The target is geranylgeranylglyceryl phosphate synthase from an unclassified Gilvibacter, possibly just one domain of it.

Target sequence: MDTQRQTSIIQALVSAAESGKQQLAILVDPDKFDPASANEFLKRIPKQTTHLFVGGSEVPKDATAGTVASLRSAGLPIVLFPGDYDQLTNAADAVLFLSLYSGDNPEYLIGQQRKATSFLRHSTLEVIPTAYLLIDGGNQSAVARVTQTQALSQDNVDTVVEVALAAQYCGARCVYLEAGSGALKPVRPEIISAVRAAINLPLIVGGGIRSEAQMKTAYDAGANLLVMGTVFENHNR

Starting nanobody, numbered sequentially along the chain: QVQLQESGGGLVQPGGSLRLSCAASGTSVDDNFMGWYRQAPGKERELVASIINNGWIKYAESVEGRFTISRDNVKNTLYLQMNSLKPEDTAMYYCRDITEGSWGQGTQVTVSS

Folding the sequences together gives this model.
Amino acid sequence: MDTQRQTSIIQALVSAAESGKQQLAILVDPDKFDPASANEFLKRIPKQTTHLFVGGSEVPKDATAGTVASLRSAGLPIVLFPGDYDQLTNAADAVLFLSLYSGDNPEYLIGQQRKATSFLRHSTLEVIPTAYLLIDGGNQSAVARVTQTQALSQDNVDTVVEVALAAQYCGARCVYLEAGSGALKPVRPEIISAVRAAINLPLIVGGGIRSEAQMKTAYDAGANLLVMGTVFENHNR
Amino acid sequence: QVQLQESGGGLVQPGGSLRLSCAASGTSVDDNFMGWYRQAPGKERELVASIINNGWIKYAESVEGRFTISRDNVKNTLYLQMNSLKPEDTAMYYCRDITEGSWGQGTQVTVSS
């Protein structure tokens, strides 16, 4: 009896992390993406791409669904990475249900998340509780500005570890260390290693990763899934 | 070089079953993202099922519960078990190495009453 493995996106990420398989997400911002160009875009992304993340800060109404539909032929999991919770669509496979654990603004820990429940309660999306930790990337982060929080210092490794552990104890299914779109420096390998050693969850790292050498450094330090976006979209700073 | 050879297509009555095989060389069906696509006459090629290197599987809504994608790492072969076949499943079926962007030659599946 050849029963095929039917796994959720988070279960597959956990399995990949346990077996040491490196995962890569390419972030597509619907505001900057032309669905008519989807096939050419898919030819240009790295061959090792395992996920497509779709989300942005200023997304036109209904643009997310069109973007997801245009990417369906990739055969990859499509995961919403929303800048706000009105970017949800059942066309995707899952959503990173982000809670901002860096800083101390309860609106972005649970307040905004509560507002998404009316859609999510009746949706087909896999909902992935994700601890989102903003790390200082050397520039002003749009996330820090919008949420009125400060990014965690890369010099204070113990604080980053404490926040990641607290998120794990609160029930997060994965931890996402975010240096920010357009970050001047990515999350340091010392931080990645310390968090990897402390948590039992898949570890996602994004922001400022632009080269294979930077990817290797992050994976070697213990990141399970890397997120890249700058190479495949134009960013206005 | 990636080479993909599909087999197992044919003519079948509605409600019947077929098992498609895709023998791969120059690639690893376990390490690479693999998929089955189909193209009916006059239609665009569409994803039927995919499996990526972390084990995640996606099925087209129209085939979910009826089709099963699998792989055999020893034989380096991708499979598509197709059960409860319907006339609308009639198409040319293609194996794809999604990671490398390579396609097989296709195998015809015809479901007719």

All structures here were computed, and each mutation's effect was inferred from those predictions rather than measured.

The first candidate, G55D in CDR2, appeared to compromise predicted binding badly. The binder's Gly55 had only brushed Arg5, near the target's N-terminus, and with aspartate there the complex could not be modelled with confidence. Glycine fits cramped spaces and allows backbone angles that other residues resist, so it may have mattered for the loop's shape. The starting design remained the parent.

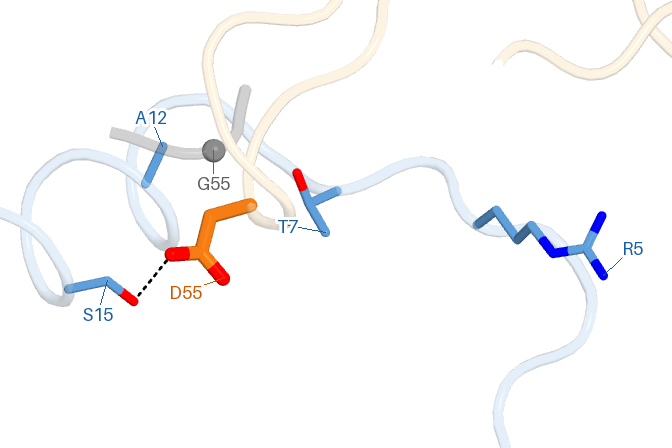
G55D beside target Arg5, Thr7, Ala12 and Ser15, with the old side chain in gray, the new one in orange and target residues in blue. The close-ups each come from a single predicted structure, whose polar contacts are dashed; the text follows the consensus of the predictions, so the two can differ.

Think of W56N, one position along, as a large downgrade to predicted binding. The binder's Trp56 had rested against the target's Ile9, Leu76, Pro77 and Asp93, a mostly nonpolar patch well suited to a broad ring. Small, polar asparagine probably could not cover it. No reliable pose emerged, and the mutation was dropped.

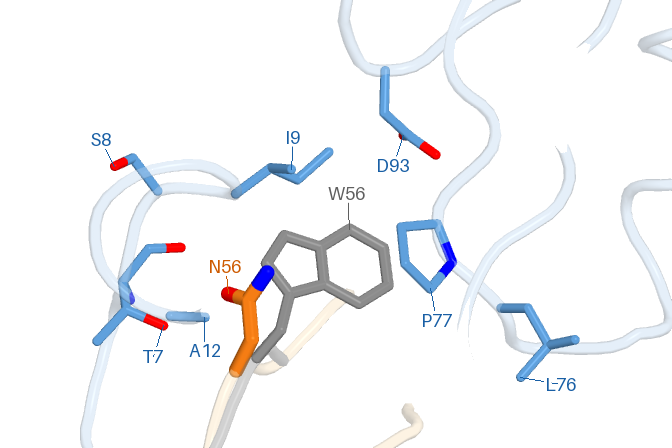
W56N laid onto the parent's pose, near target Ile9, Leu76, Pro77 and Asp93.

In this binder, W56Q sharply reduced expected binding. Glutamine reaches one carbon further than asparagine, yet it too left the docking uncertain. Together, the two candidates suggested that this patch needed tryptophan's wide hydrophobic face, so Trp56 stayed.

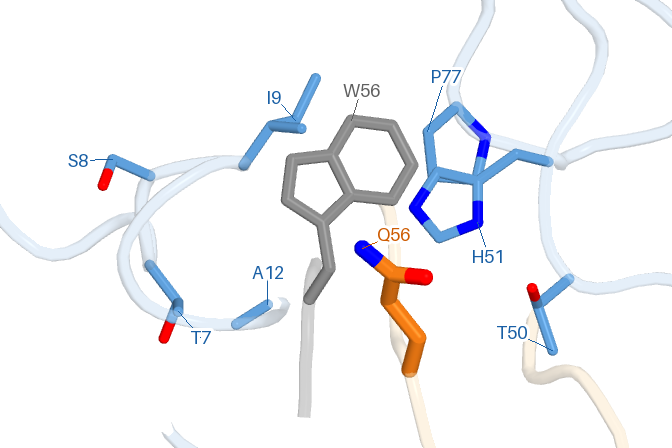
W56Q among target Ile9, Ala12, Thr50, His51 and Pro77.

The pairing of G55A with E100K, in CDR3, appeared to weaken modelled binding severely. The binder's Glu100 had formed a salt bridge with Lys47 on a target loop, and lysine would replace that attraction with repulsion. But alanine also added a methyl group where Gly55 had none. With no trustworthy pose, the blame could not be divided, and neither mutation was kept.

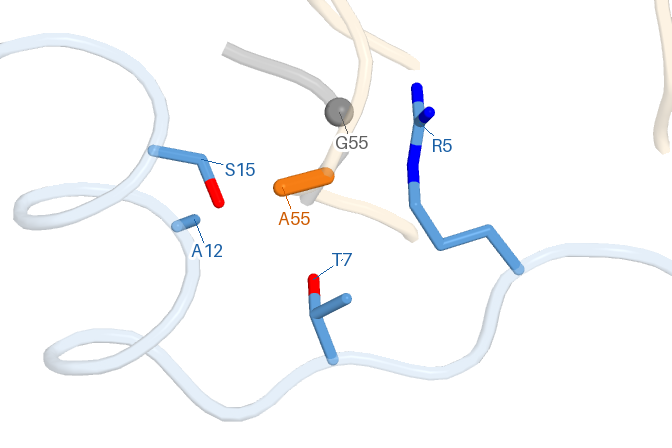
G55A laid onto the parent's pose, near target Arg5, Thr7, Ala12 and Ser15.

N53F with E100L amounted to a major downgrade in predicted binding, and was set aside. In CDR2, Asn53 had hydrogen-bonded to the target's Lys21 through its backbone. Phenylalanine could in principle keep that bond, but its ring may have crowded the site, while leucine at 100 gave up the salt bridge to Lys47. Either could explain why no convincing complex formed.

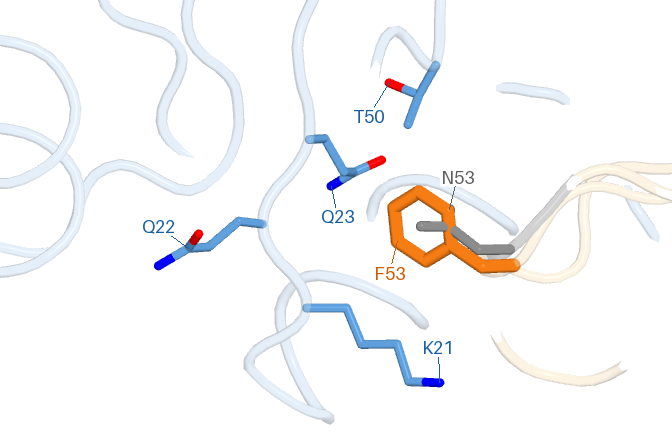
N53F beside target Lys21, Gln22, Gln23 and Thr50.

In this nanobody, G101Q in CDR3 boosted predicted binding. Gly101 had made no consistent contact, whereas glutamine just reached the target's helical Leu42 and Lys43. The binder's Ile98 also settled against target Gly75. The direct contact was light, so some of the gain may have come from a better-seated CDR3. This candidate became the parent.

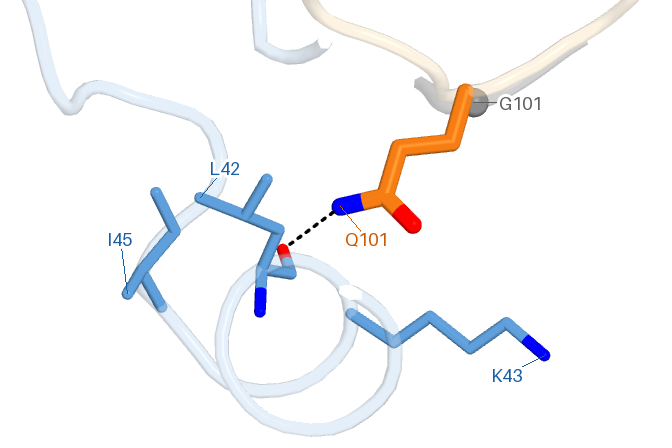
G101Q near target Leu42, Lys43 and Ile45.

By the predictions, K58E in CDR2 compromised binding heavily. The binder's Lys58 had formed a salt bridge with the target's Asp93, while sitting near the similarly charged Arg72. Glutamate might have suited the arginine, but the candidate had no dependable pose. The attraction to Asp93 seemed to matter more, and Lys58 was retained.

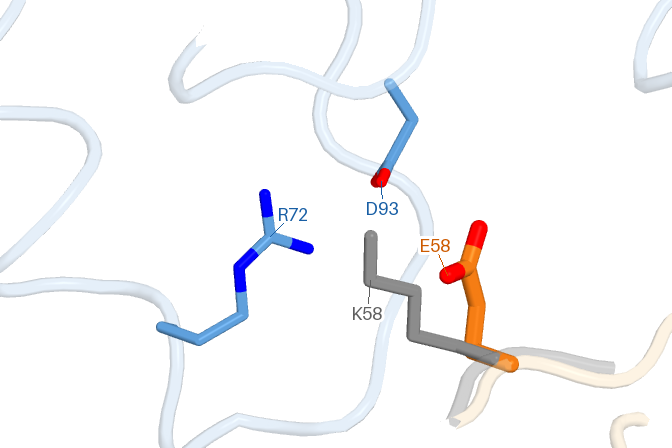
K58E laid onto the parent's pose, with target Arg72 and Asp93.

The combination of S50Y and I57L, both in CDR2, was a steep downgrade to expected binding. The binder's Ser50 had nestled against target Gly75 and hydrogen-bonded to its backbone, while Ile57 only skimmed Arg5 and Gln6. So close an approach probably left little room for tyrosine, although the leucine was never tested alone. The model found no firm placement, and the parent stood.

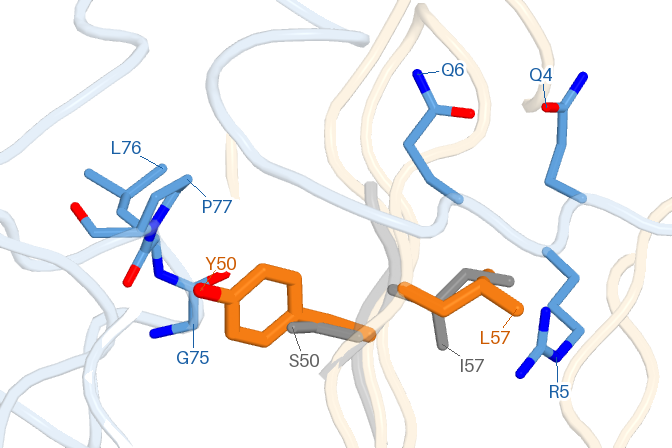
S50Y and I57L laid onto the parent's pose, near target Arg5, Gln6, Gly75, Leu76 and Pro77.

In the parent carrying Gln101, G55D greatly reduced predicted binding. Gly55 had again been making only glancing contact, with the target's Arg5 and Gln6, and aspartate again left the pose unresolved. The improved CDR3 did not rescue the mutation, and glycine stayed.

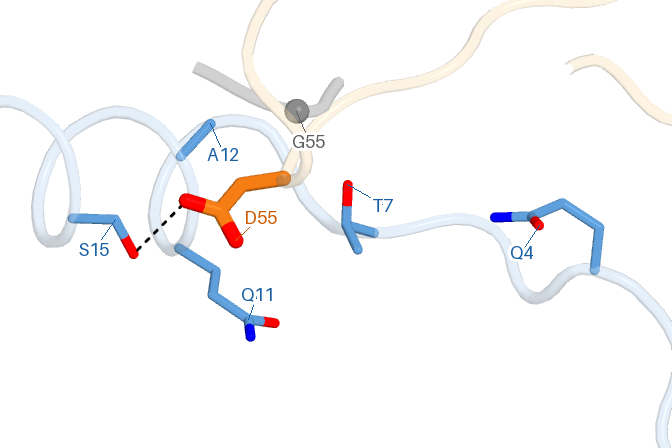
G55D near target Gln4, Thr7, Gln11, Ala12 and Ser15.

T99N, in CDR3, appeared to strengthen modelled binding. Thr99 had only grazed the target's Lys47, but asparagine made a hydrogen bond to that residue's backbone. Its amide reaches further than threonine's hydroxyl, which plausibly closed the gap. The binder's Ile98 also gained contact with target Leu76, and the mutation joined G101Q in the new parent.

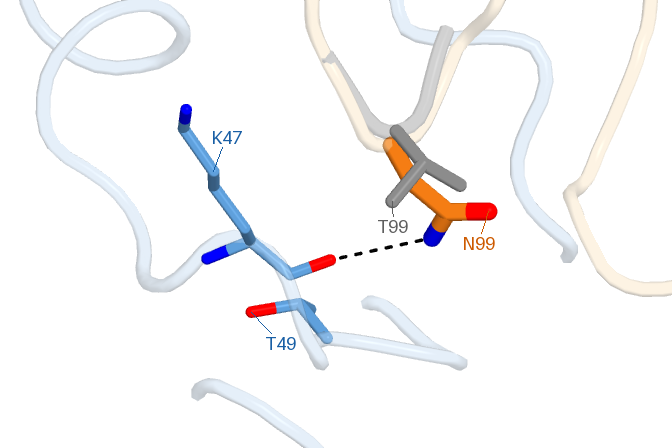
T99N beside target Lys47 and Thr49.

Think of F33W in CDR1, together with G55L, as a large step down in predicted binding. The binder's Phe33 had leaned on the target's Thr50 and Leu76, and Gly55 had lain lightly along Arg5, Gln6 and Thr7. Both replacements added bulk, and either might have obstructed the fit. No credible pose remained to tell them apart, and both were discarded.

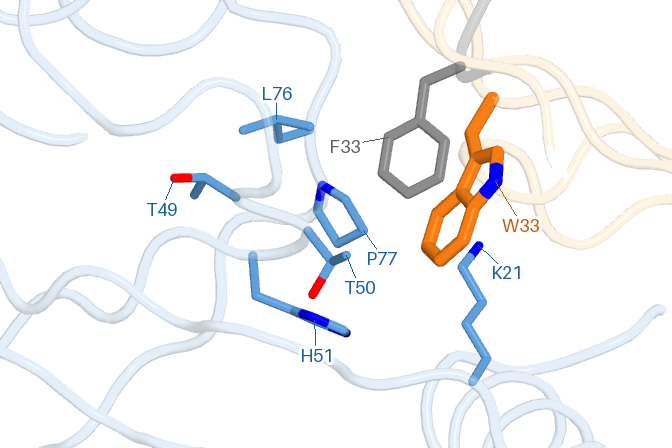
F33W among target Thr49, Thr50, His51, Leu76 and Pro77.

In this binder, S28D and F33N, both in CDR1, together raised predicted binding substantially. Position 28 had no lasting target contact before or after. At 33, asparagine gave up phenylalanine's contact with target Thr50, kept the one with Leu76 and added a hydrogen bond to the backbone of Thr49. Nearby, the binder's Asp30 gained a salt bridge and a backbone hydrogen bond with target Lys21, and Ile52 took up contact with Leu76 as Trp56 lost it.

A smaller, polar residue at 33 may have let CDR1 settle closer, but an indirect contribution from Asp28 could not be excluded. Both mutations were carried forward.

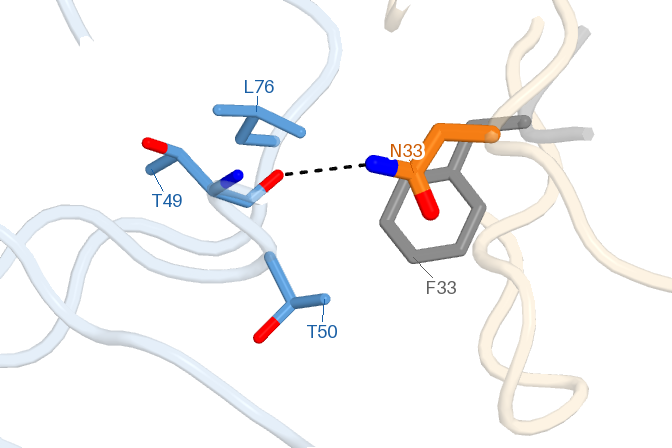
F33N with target Thr49, Thr50 and Leu76.

S50T with G55A appeared to compromise expected binding severely. Thr50 in the binder kept serine's hydrogen bond to target Gly75 but lost the snug fit against it. Ala55 touched target Ala12 and made a backbone hydrogen bond to Thr7, which glycine had scarcely reached. The binder's Ile52 and Asn53 gained contacts too, but Asp30 lost both links to target Lys21, and Asn33 came away from Leu76.

The two extra methyl groups may have shifted the binder, though the contacts alone did not explain so large a drop. The parent was kept.

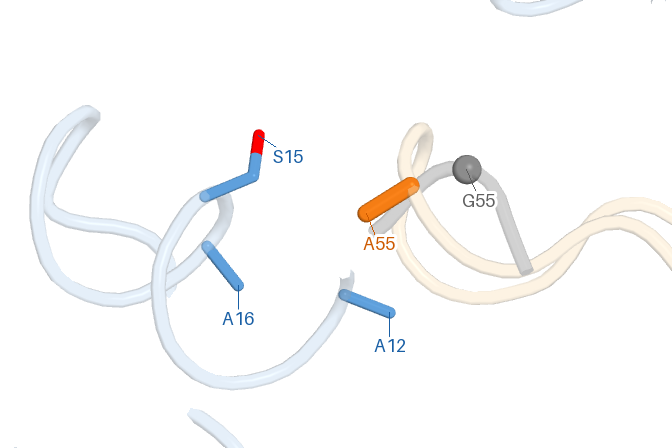
G55A near target Ala12, Ser15 and Ala16.

D30Y in CDR1 was a roughly neutral mutation for predicted binding. Tyrosine lost the salt bridge to target Lys21 but preserved the backbone hydrogen bond, which needs no particular side chain. The binder's framework Arg71 also no longer sat near Lys21, perhaps offsetting the loss by easing repulsion. With no clear gain, Asp30 stayed.

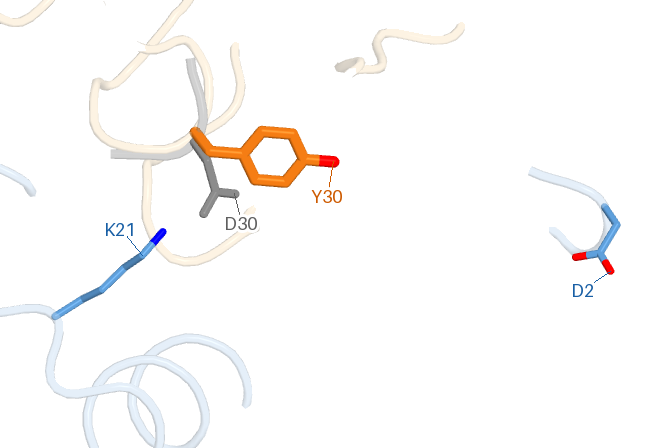
D30Y beside target Asp2 and Lys21.

In this nanobody, I52Y in CDR2 with Q101R cut predicted binding sharply. Ile52 had fitted against the target's Leu76 and Pro77, and in this parent Gln101 hydrogen-bonded to the backbone of Leu42 and Lys43. Tyrosine may have been too large for the first site, or arginine poorly suited to a spot beside a lysine. The binder could not be placed reliably, so the cause stayed open and neither mutation was kept.

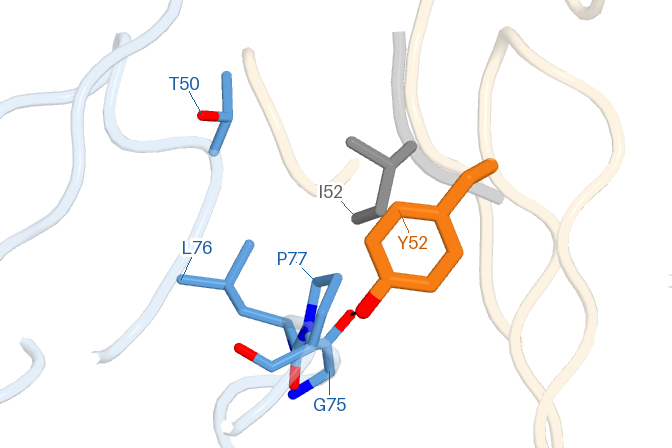
I52Y near target Thr50, Gly75, Leu76 and Pro77.

The best design overall carried S28D, F33N, T99N and G101Q. It had a confidently modelled interface and far better predicted binding than the starting nanobody.

Final sequence: QVQLQESGGGLVQPGGSLRLSCAASGTDVDDNNMGWYRQAPGKERELVASIINNGWIKYAESVEGRFTISRDNVKNTLYLQMNSLKPEDTAMYYCRDINEQSWGQGTQVTVSS

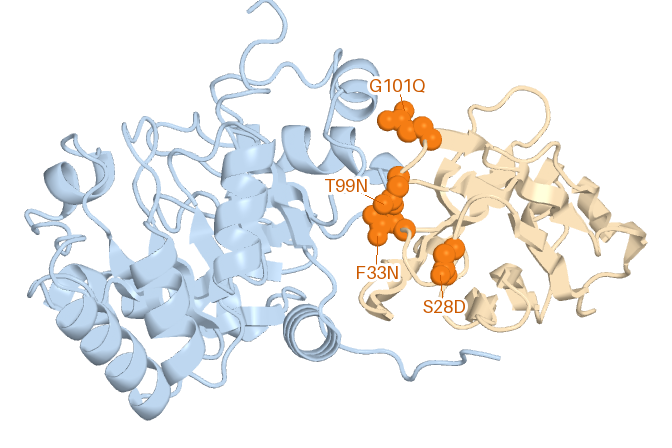
The whole final complex, with the target in pale blue, the binder in pale orange and the side chains that differ from the start as orange spheres.

Against this target, the predictions favored a close-fitting CDR2. That meant a large aromatic at binder position 56 over the target's Ile9 and Pro77, and a positive charge at 58 facing Asp93. The best design also kept small Ser50 against target Gly75, aliphatic Ile52 on Leu76 and Pro77, Asn53 and Asn54 bonding to Gln23, and Glu100 paired with Lys47, though none of these was tested alone.

Around that core, the predictions favored amide side chains that could reach the target's backbone: Asn99 to Lys47, Gln101 to Leu42 and Lys43, and probably Asn33 to Thr49. Position 30 accepted either aspartate or tyrosine.

They argued against small polar replacements for Trp56, a charge reversal at 58 and, less directly, added bulk at 50 or 52. They also favored leaving Gly55 alone. It hardly touched the target, yet every candidate that replaced it was predicted to bind far worse, although only aspartate was tried there by itself.